# Editing a nanobody against an Enterococcus faecium Kazal-like domain protein

The surface this nanobody covers is a patchwork of strands, loops and a short helical stretch, where aromatic rings lie among charged side chains. It belongs to a Kazal-like domain-containing protein from Enterococcus faecium.

Target sequence: MFSNRECFWGRYQIPINQFNQKHCWPPTYIRCDCSELAKHQYCRKNGHYYDTYIWQCSNCRNQYRLIKGTTNFEKIK

Starting nanobody: QVQLQESGGGLVQAGGSLRLSCVASGRVPEDFHVVWFRQAPGKERKFVAAIDPIRTLYAESVKGRFTISRDNAKNTVHLQMNSLKPEDTAVYYCHSDDDDTREDYWGKGTQVTVSS

Predicted structure:
Amino acid sequence: MFSNRECFWGRYQIPINQFNQKHCWPPTYIRCDCSELAKHQYCRKNGHYYDTYIWQCSNCRNQYRLIKGTTNFEKIK
Amino acid sequence: QVQLQESGGGLVQAGGSLRLSCVASGRVPEDFHVVWFRQAPGKERKFVAAIDPIRTLYAESVKGRFTISRDNAKNTVHLQMNSLKPEDTAVYYCHSDDDDTREDYWGKGTQVTVSS
């Protein structure tokens, strides 16, 4: 997997390879610029979960968005 | 606080199947997730499979043989284990955590024994 950020599953930081297993993407966490982890955000509506395509760091509150069609993230404030 | 309880372990011959369950009770969050680990005697605990509301992950050693699934209505996660091998023998633990409190929740484990 080639992403512009380290990608993980869960708090145990299991490194993920986005194409070894098709159902493991996107990552639950990515490495934030502050060196902490940004968590994948989704919301629940009418019993369904919707992917927001946003990761937010609980430490510094930076937000990142997955660039559709890629494995790269862009910072969006 | 979340309490986890595993069930479904037992003795099975190689090539057989077992279905494990992990039931969560208490204050179960909407983004509840489960990671299955297993531990053979004298060995370190190893990752098996994980699931959250929208994704799944498997260890390479179980990929294609095990299937993890979730029943949100019952706060239950299942691990369907097919084509079992003696090397799958271990105590299987379900695990979850809470990002807000930083607490880890573990079940007591369920024994799986695969005879040759």

Every structure and binding outcome here is a prediction, with no affinity measurement behind it. Residues are numbered sequentially along each chain, without an antibody numbering scheme. Each mutant is compared with the parent, the best design up to that point.

## p.Arg102Lys

This CDR3 edit is predicted to strengthen binding, and it is carried forward. The starting nanobody has no reliable docked position, whereas the mutant settles with Lys102 against the target's Arg11. That puts two positive charges close together, so the contact does not readily explain the gain.

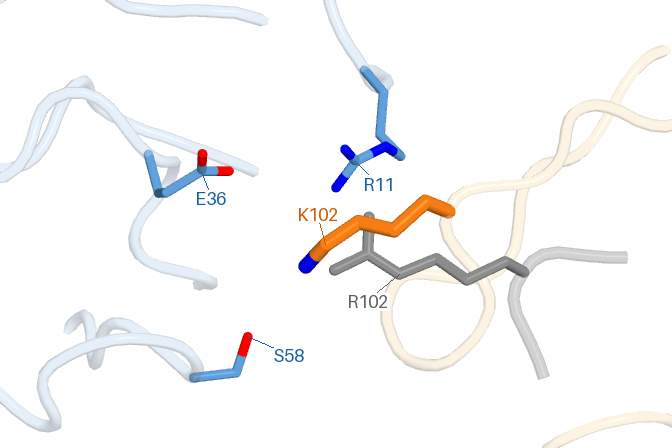
The p.Arg102Lys edit near target Arg11, Glu36 and Ser58, with the old side chain gray, the new one orange and target residues blue. Only one of the repeated predictions is pictured each time, with dashes for its possible hydrogen bonds; a bond that most other predictions lack is treated as absent in the text.

## p.Glu30Asp

Shortening this CDR1 acid is expected to reduce affinity. The parent's Glu30 forms a salt bridge with target Arg44, and its backbone hydrogen-bonds to target Tyr49. Aspartate keeps the charge but may lack the reach, and the mutant cannot be placed with confidence.

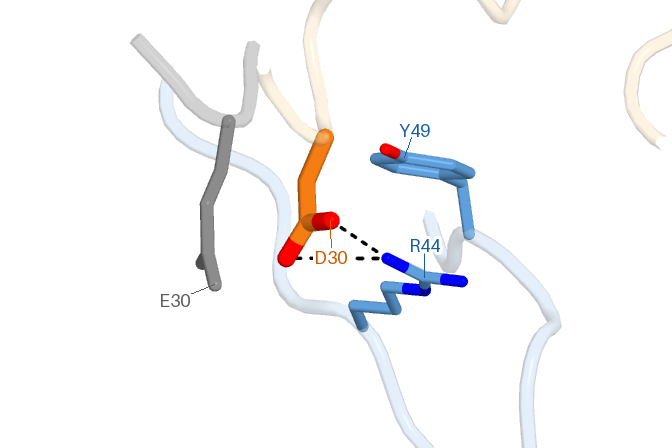
The p.Glu30Asp edit with target Arg44 and Tyr49.

## p.Glu30Lys/p.Val35Pro

Together, these CDR1 edits are predicted to destabilize the complex, and no dependable pose emerges. Lysine would present a positive charge to the target's Arg44. Val35 only grazes target Ile14, but proline could distort the backbone there, so either edit may be responsible.

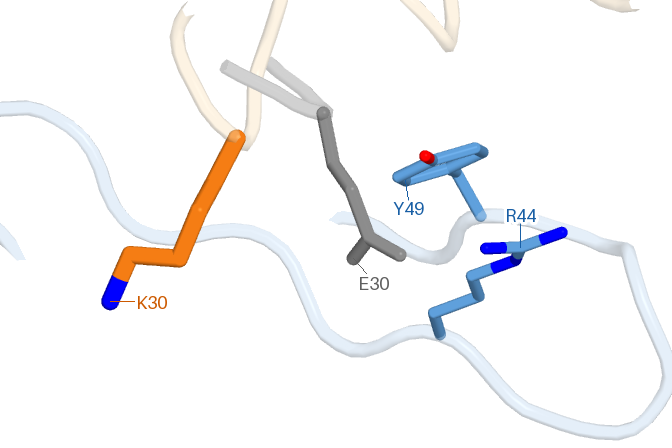
The p.Glu30Lys edit with target Arg44 and Tyr49.

## p.Lys102Arg/p.Asp104Glu

This CDR3 pair is predicted to weaken binding sharply. In the parent, Lys102 rests on target Arg11 and Asp104 brushes target Gln13. Restoring arginine brings back the uncertain docking of the starting design, although the longer acid may also contribute.

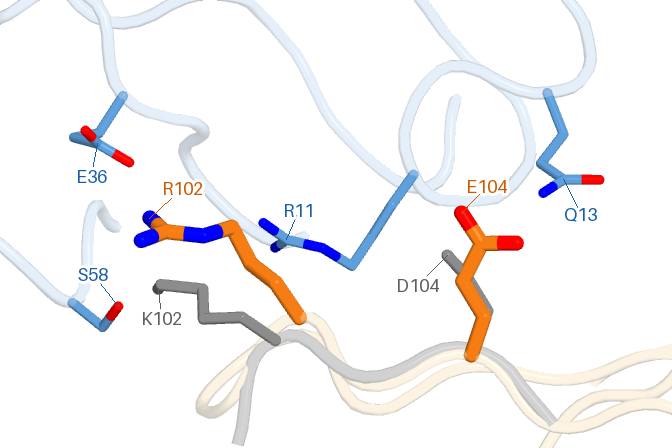
The p.Lys102Arg/p.Asp104Glu edits overlaid on the parent's pose, with target Arg11, Gln13, Glu36 and Ser58.

## p.Ile54Val

Removing a single carbon in CDR2 is expected to reduce affinity greatly. Ile54 sits against the target's Tyr42, Tyr49 and Asp51, while the valine mutant has no convincing placement. The smaller side chain probably covers this tyrosine patch less well.

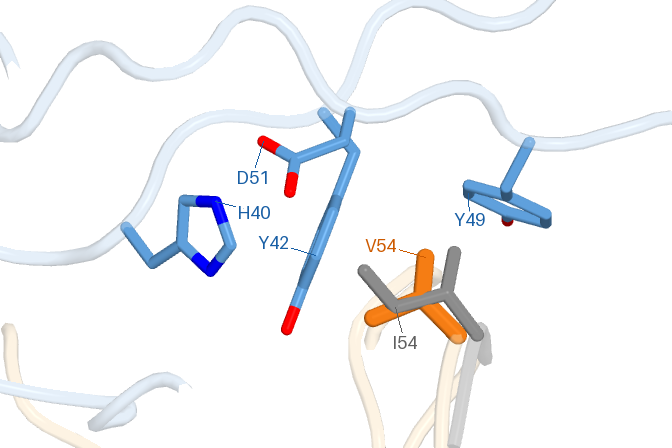
The p.Ile54Val edit overlaid on the parent's pose, with target Tyr42, Tyr49 and Asp51.

## p.Leu57Ile/p.Asp97Tyr

These edits, in CDR2 and CDR3 respectively, are predicted to destabilize the complex severely. The parent's Leu57 nestles against target Trp9, His23 and Cys24, while Asp97 hydrogen-bonds to the backbone of target Arg11. Isoleucine branches closer to the backbone and tyrosine replaces a compact acid with a ring. Either could explain why the docking becomes unreliable.

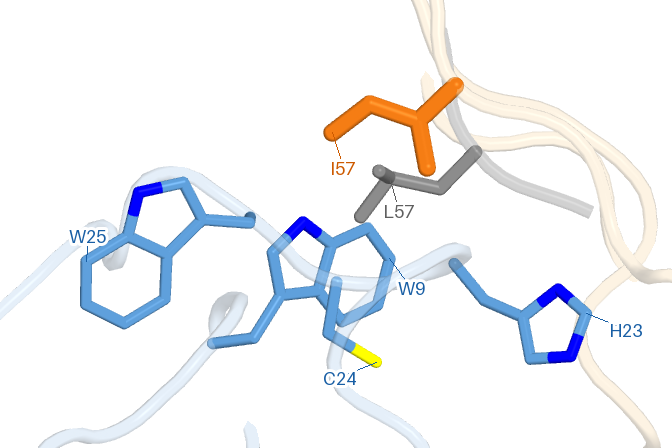
The p.Leu57Ile edit with target Trp9, His23 and Cys24.

## p.Pro53Ile

With isoleucine at this CDR2 position, binding is predicted to weaken substantially. Pro53 lies against the target's Tyr42 and Tyr49, and the mutant has no well-defined pose. A nonpolar side chain alone is evidently not enough, and isoleucine's shape may fit the loop poorly.

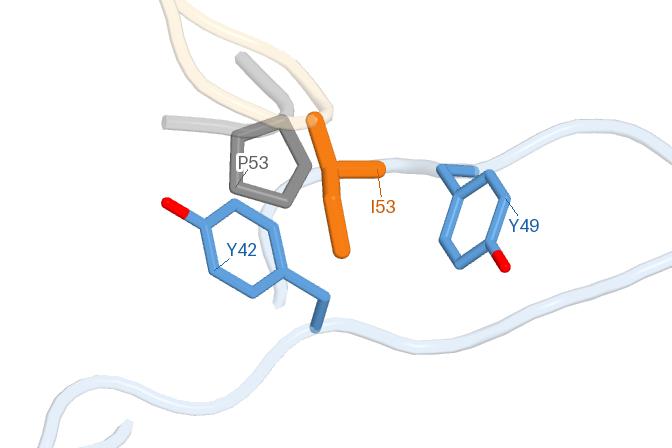
The p.Pro53Ile edit with target Tyr42 and Tyr49.

## p.Pro53Leu/p.Arg55Tyr

This CDR2 pair is expected to enhance affinity, and the mutant becomes the parent. Leu53 keeps proline's contacts with target Tyr42 and Tyr49, perhaps because it branches farther out than isoleucine. Tyr55 gives up arginine's packing on target Trp9 and its hydrogen bonds to His40, Tyr42 and the Pro26 backbone. It still rests on Pro26, and now touches and hydrogen-bonds to target Asp51.

Nearby, the binder's Ile54 picks up target Tyr50, while Leu57 loses target His23. Neither edit is tested alone, so they share the credit.

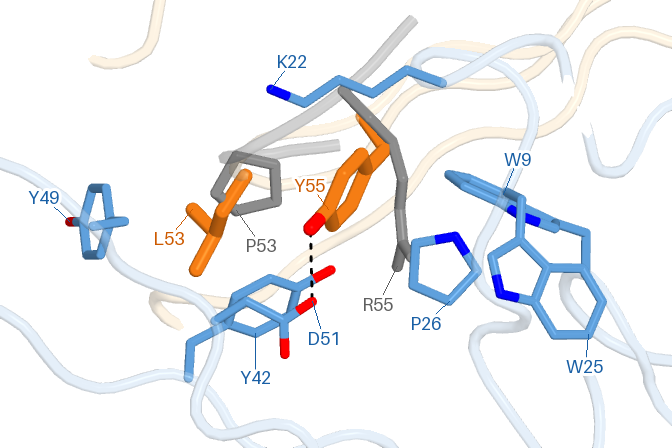
The p.Pro53Leu/p.Arg55Tyr edits with target Pro26, Tyr42, Tyr49 and Asp51.

## p.Asp97Asn/p.Asp99Thr

Neutralizing these CDR3 acids is predicted to weaken binding considerably. In this parent, Asp97 hydrogen-bonds to target Tyr29, while Asp99 contacts target Tyr29 and Lys39 and hydrogen-bonds to Ser58. Both replacements are polar, yet the pose turns uncertain, suggesting that negative charge matters beside the target's basic residues.

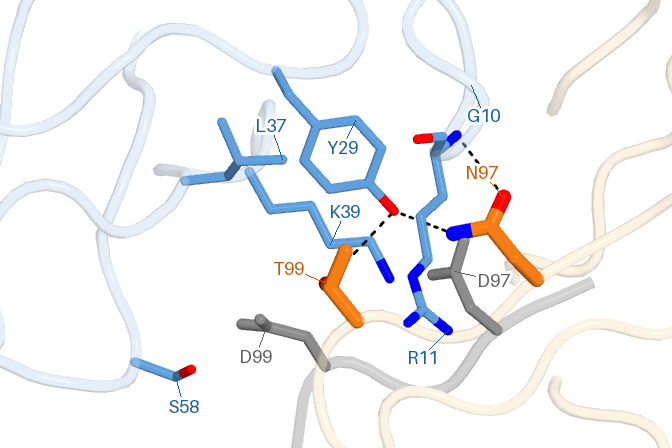
The p.Asp97Asn/p.Asp99Thr edits with target Arg11, Tyr29, Lys39 and Ser58.

## p.Val35Met

Methionine at this CDR1 position is expected to enhance affinity greatly, and it is kept. Val35 only skims the target's Trp9, whereas Met35 packs against Trp9, Gln13 and Ile14. The longer, flexible side chain seems to fill space that valine leaves empty. The binder's Leu57 also regains target His23, and His95 meets target Gln13.

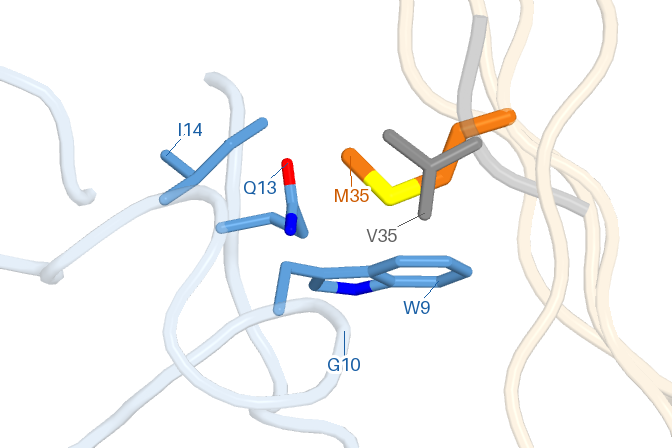
The p.Val35Met edit with target Trp9, Gln13 and Ile14.

## p.His95Asp/p.Asp98Tyr

These CDR3 edits are predicted to destabilize the complex markedly. Asp95 trades histidine's packing on target Gln13 for a salt bridge with Arg11 and a hydrogen bond to Tyr12. Tyr98 hydrogen-bonds to target Lys39, where aspartate merely brushed Arg11. However, the binder's Met35 loses target Gln13 and Ile14, and its Phe47 also loses Ile14. The new polar bonds apparently cannot repay that lost packing.

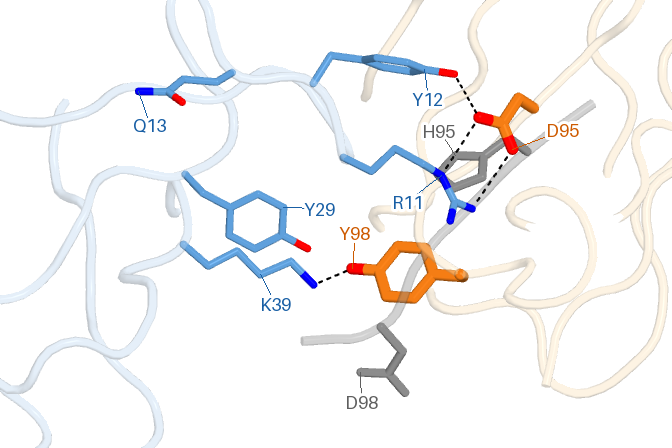
The p.His95Asp/p.Asp98Tyr edits with target Arg11, Tyr12, Gln13 and Lys39.

## p.Tyr55Met/p.Asp99Leu

A large reduction in affinity is expected from this CDR2 and CDR3 pair, which yields no trustworthy pose. Methionine cannot reproduce Tyr55's hydrogen bond to target Asp51, and leucine cannot form the salt bridge that Asp99 now makes with target Arg11. Either loss could matter.

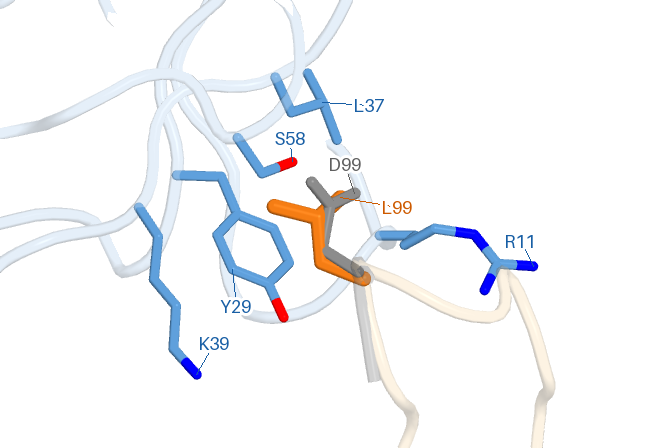
The p.Asp99Leu edit with target Arg11, Tyr29 and Leu37.

## p.Leu57Ile/p.Asp97Pro

This combination is predicted to weaken binding drastically, leaving the docking unresolved. Proline removes Asp97's hydrogen bonds to target Tyr29 and the Arg11 backbone, and it constrains CDR3. Isoleucine may disturb Leu57's fit against target Trp9, His23 and Cys24, but it again comes with an edit at 97, so its own effect is unknown.

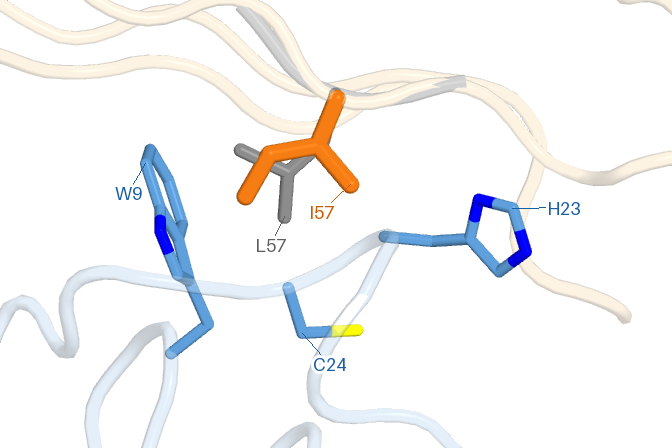
The p.Leu57Ile edit overlaid on the parent's pose, with target Trp9, His23 and Cys24.

## p.Asp97Asn

On its own, this CDR3 edit is expected to reduce affinity steeply, and no reliable pose is found. Asparagine matches aspartate in size but loses the charge and swaps an oxygen acceptor for a donor group. The bonds to target Tyr29 and the Arg11 backbone therefore seem to need a carboxylate, which fits the tyrosine and proline mutants too.

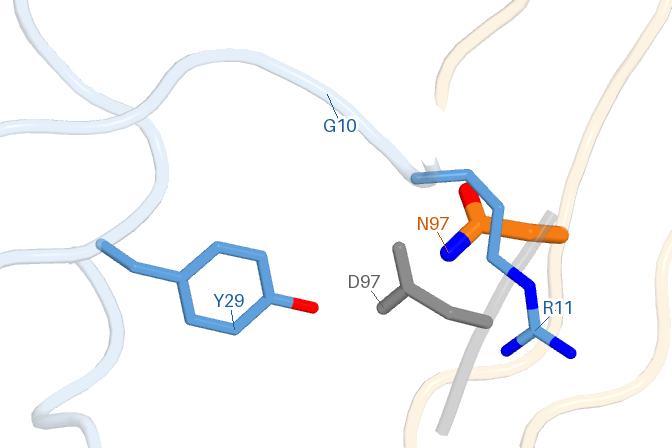
The p.Asp97Asn edit with target Gly10, Arg11 and Tyr29.

## p.Asp99Glu/p.Glu103Gln

These CDR3 edits are predicted to stabilize the complex, and both are retained. Glu99 keeps the salt bridge with target Arg11 and the packing on Tyr29 and Leu37. It adds hydrogen bonds from its own backbone to Tyr29 and to the backbone of Leu37, though it approaches the like-charged target Glu36.

Binder residue 103 scarcely contacts Arg11 before or after, and framework Phe37 gains target Gln13. The contacts point toward Glu99, but no mutant separates the edits.

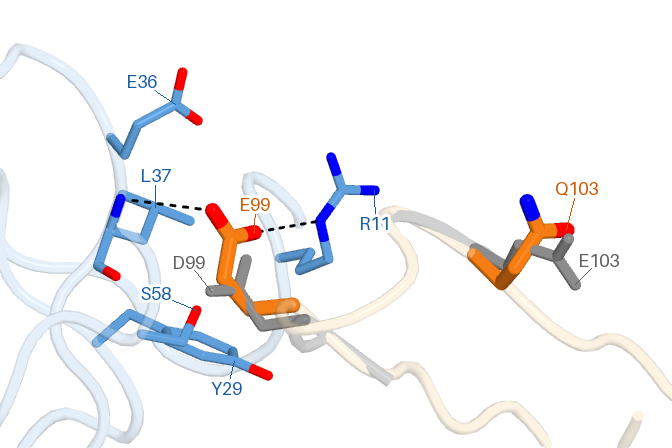
The p.Asp99Glu/p.Glu103Gln edits with target Arg11, Tyr29, Glu36 and Leu37.

## p.Asp98Gly

Glycine at this CDR3 position is predicted to destabilize the complex strongly. Asp98 only grazes target Arg11 and Tyr29, and Gly98 is similarly peripheral. The binder's Thr101 and Gln103 gain backbone hydrogen bonds to Arg11, but Met35 loses target Gln13 and Ile14, as it does in the mutant carrying Tyr98. Asp98 may help indirectly, by shaping the loop.

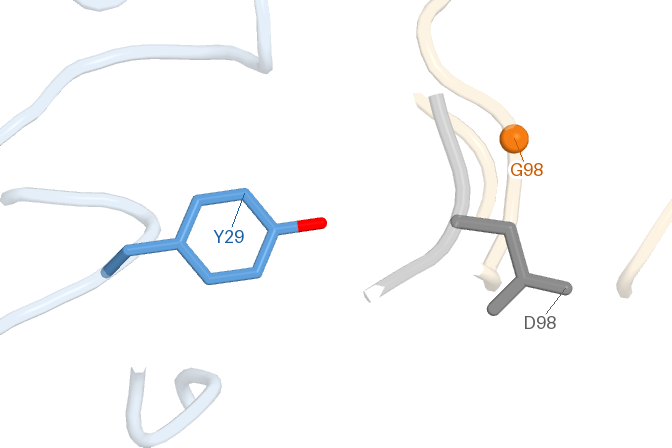
The p.Asp98Gly edit with target Tyr29.

## What this target wants from a binder

The best design carries p.Val35Met/p.Pro53Leu/p.Arg55Tyr/p.Asp99Glu/p.Arg102Lys/p.Glu103Gln. It has a confidently modelled interface and is expected to enhance affinity greatly over the start.

Final nanobody: QVQLQESGGGLVQAGGSLRLSCVASGRVPEDFHVMWFRQAPGKERKFVAAIDLIYTLYAESVKGRFTISRDNAKNTVHLQMNSLKPEDTAVYYCHSDDEDTKQDYWGKGTQVTVSS

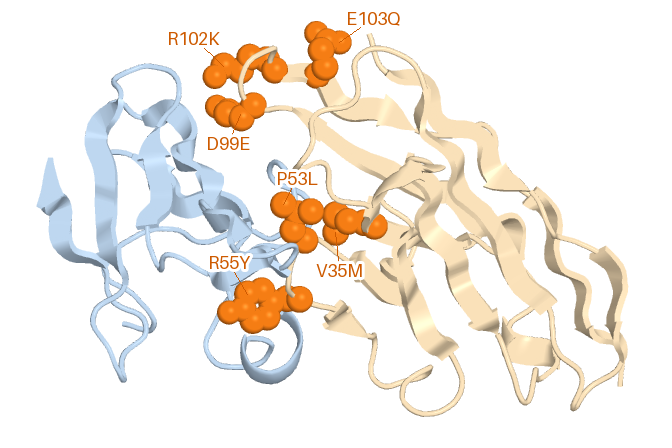
The whole final complex, with the target pale blue, the binder pale orange and side chains that differ from the start as orange spheres.

The predictions favor close nonpolar packing in two areas. Binder Met35 and Leu57 cover the target's Trp9, with the long methionine extending to Gln13 and Ile14. Binder Leu53 and Ile54 cover the tyrosine patch around target Tyr49, while Tyr55 offers a ring to Pro26 and a hydrogen bond to Asp51.

They also favor well-placed acids: binder Glu30 for target Arg44, Asp97 for Tyr29 and the Arg11 backbone, and Glu99 for the Arg11 side chain. Lysine is preferred to arginine at binder position 102, and in the final model it pairs with target Glu36.

The changes to avoid, by these predictions, are shortening Glu30 or Ile54, placing isoleucine at 53, removing the charge at 97 and probably at 99, and putting glycine at 98. Extra polar bonds appear to be a poor trade when they come at the cost of the packing around Met35.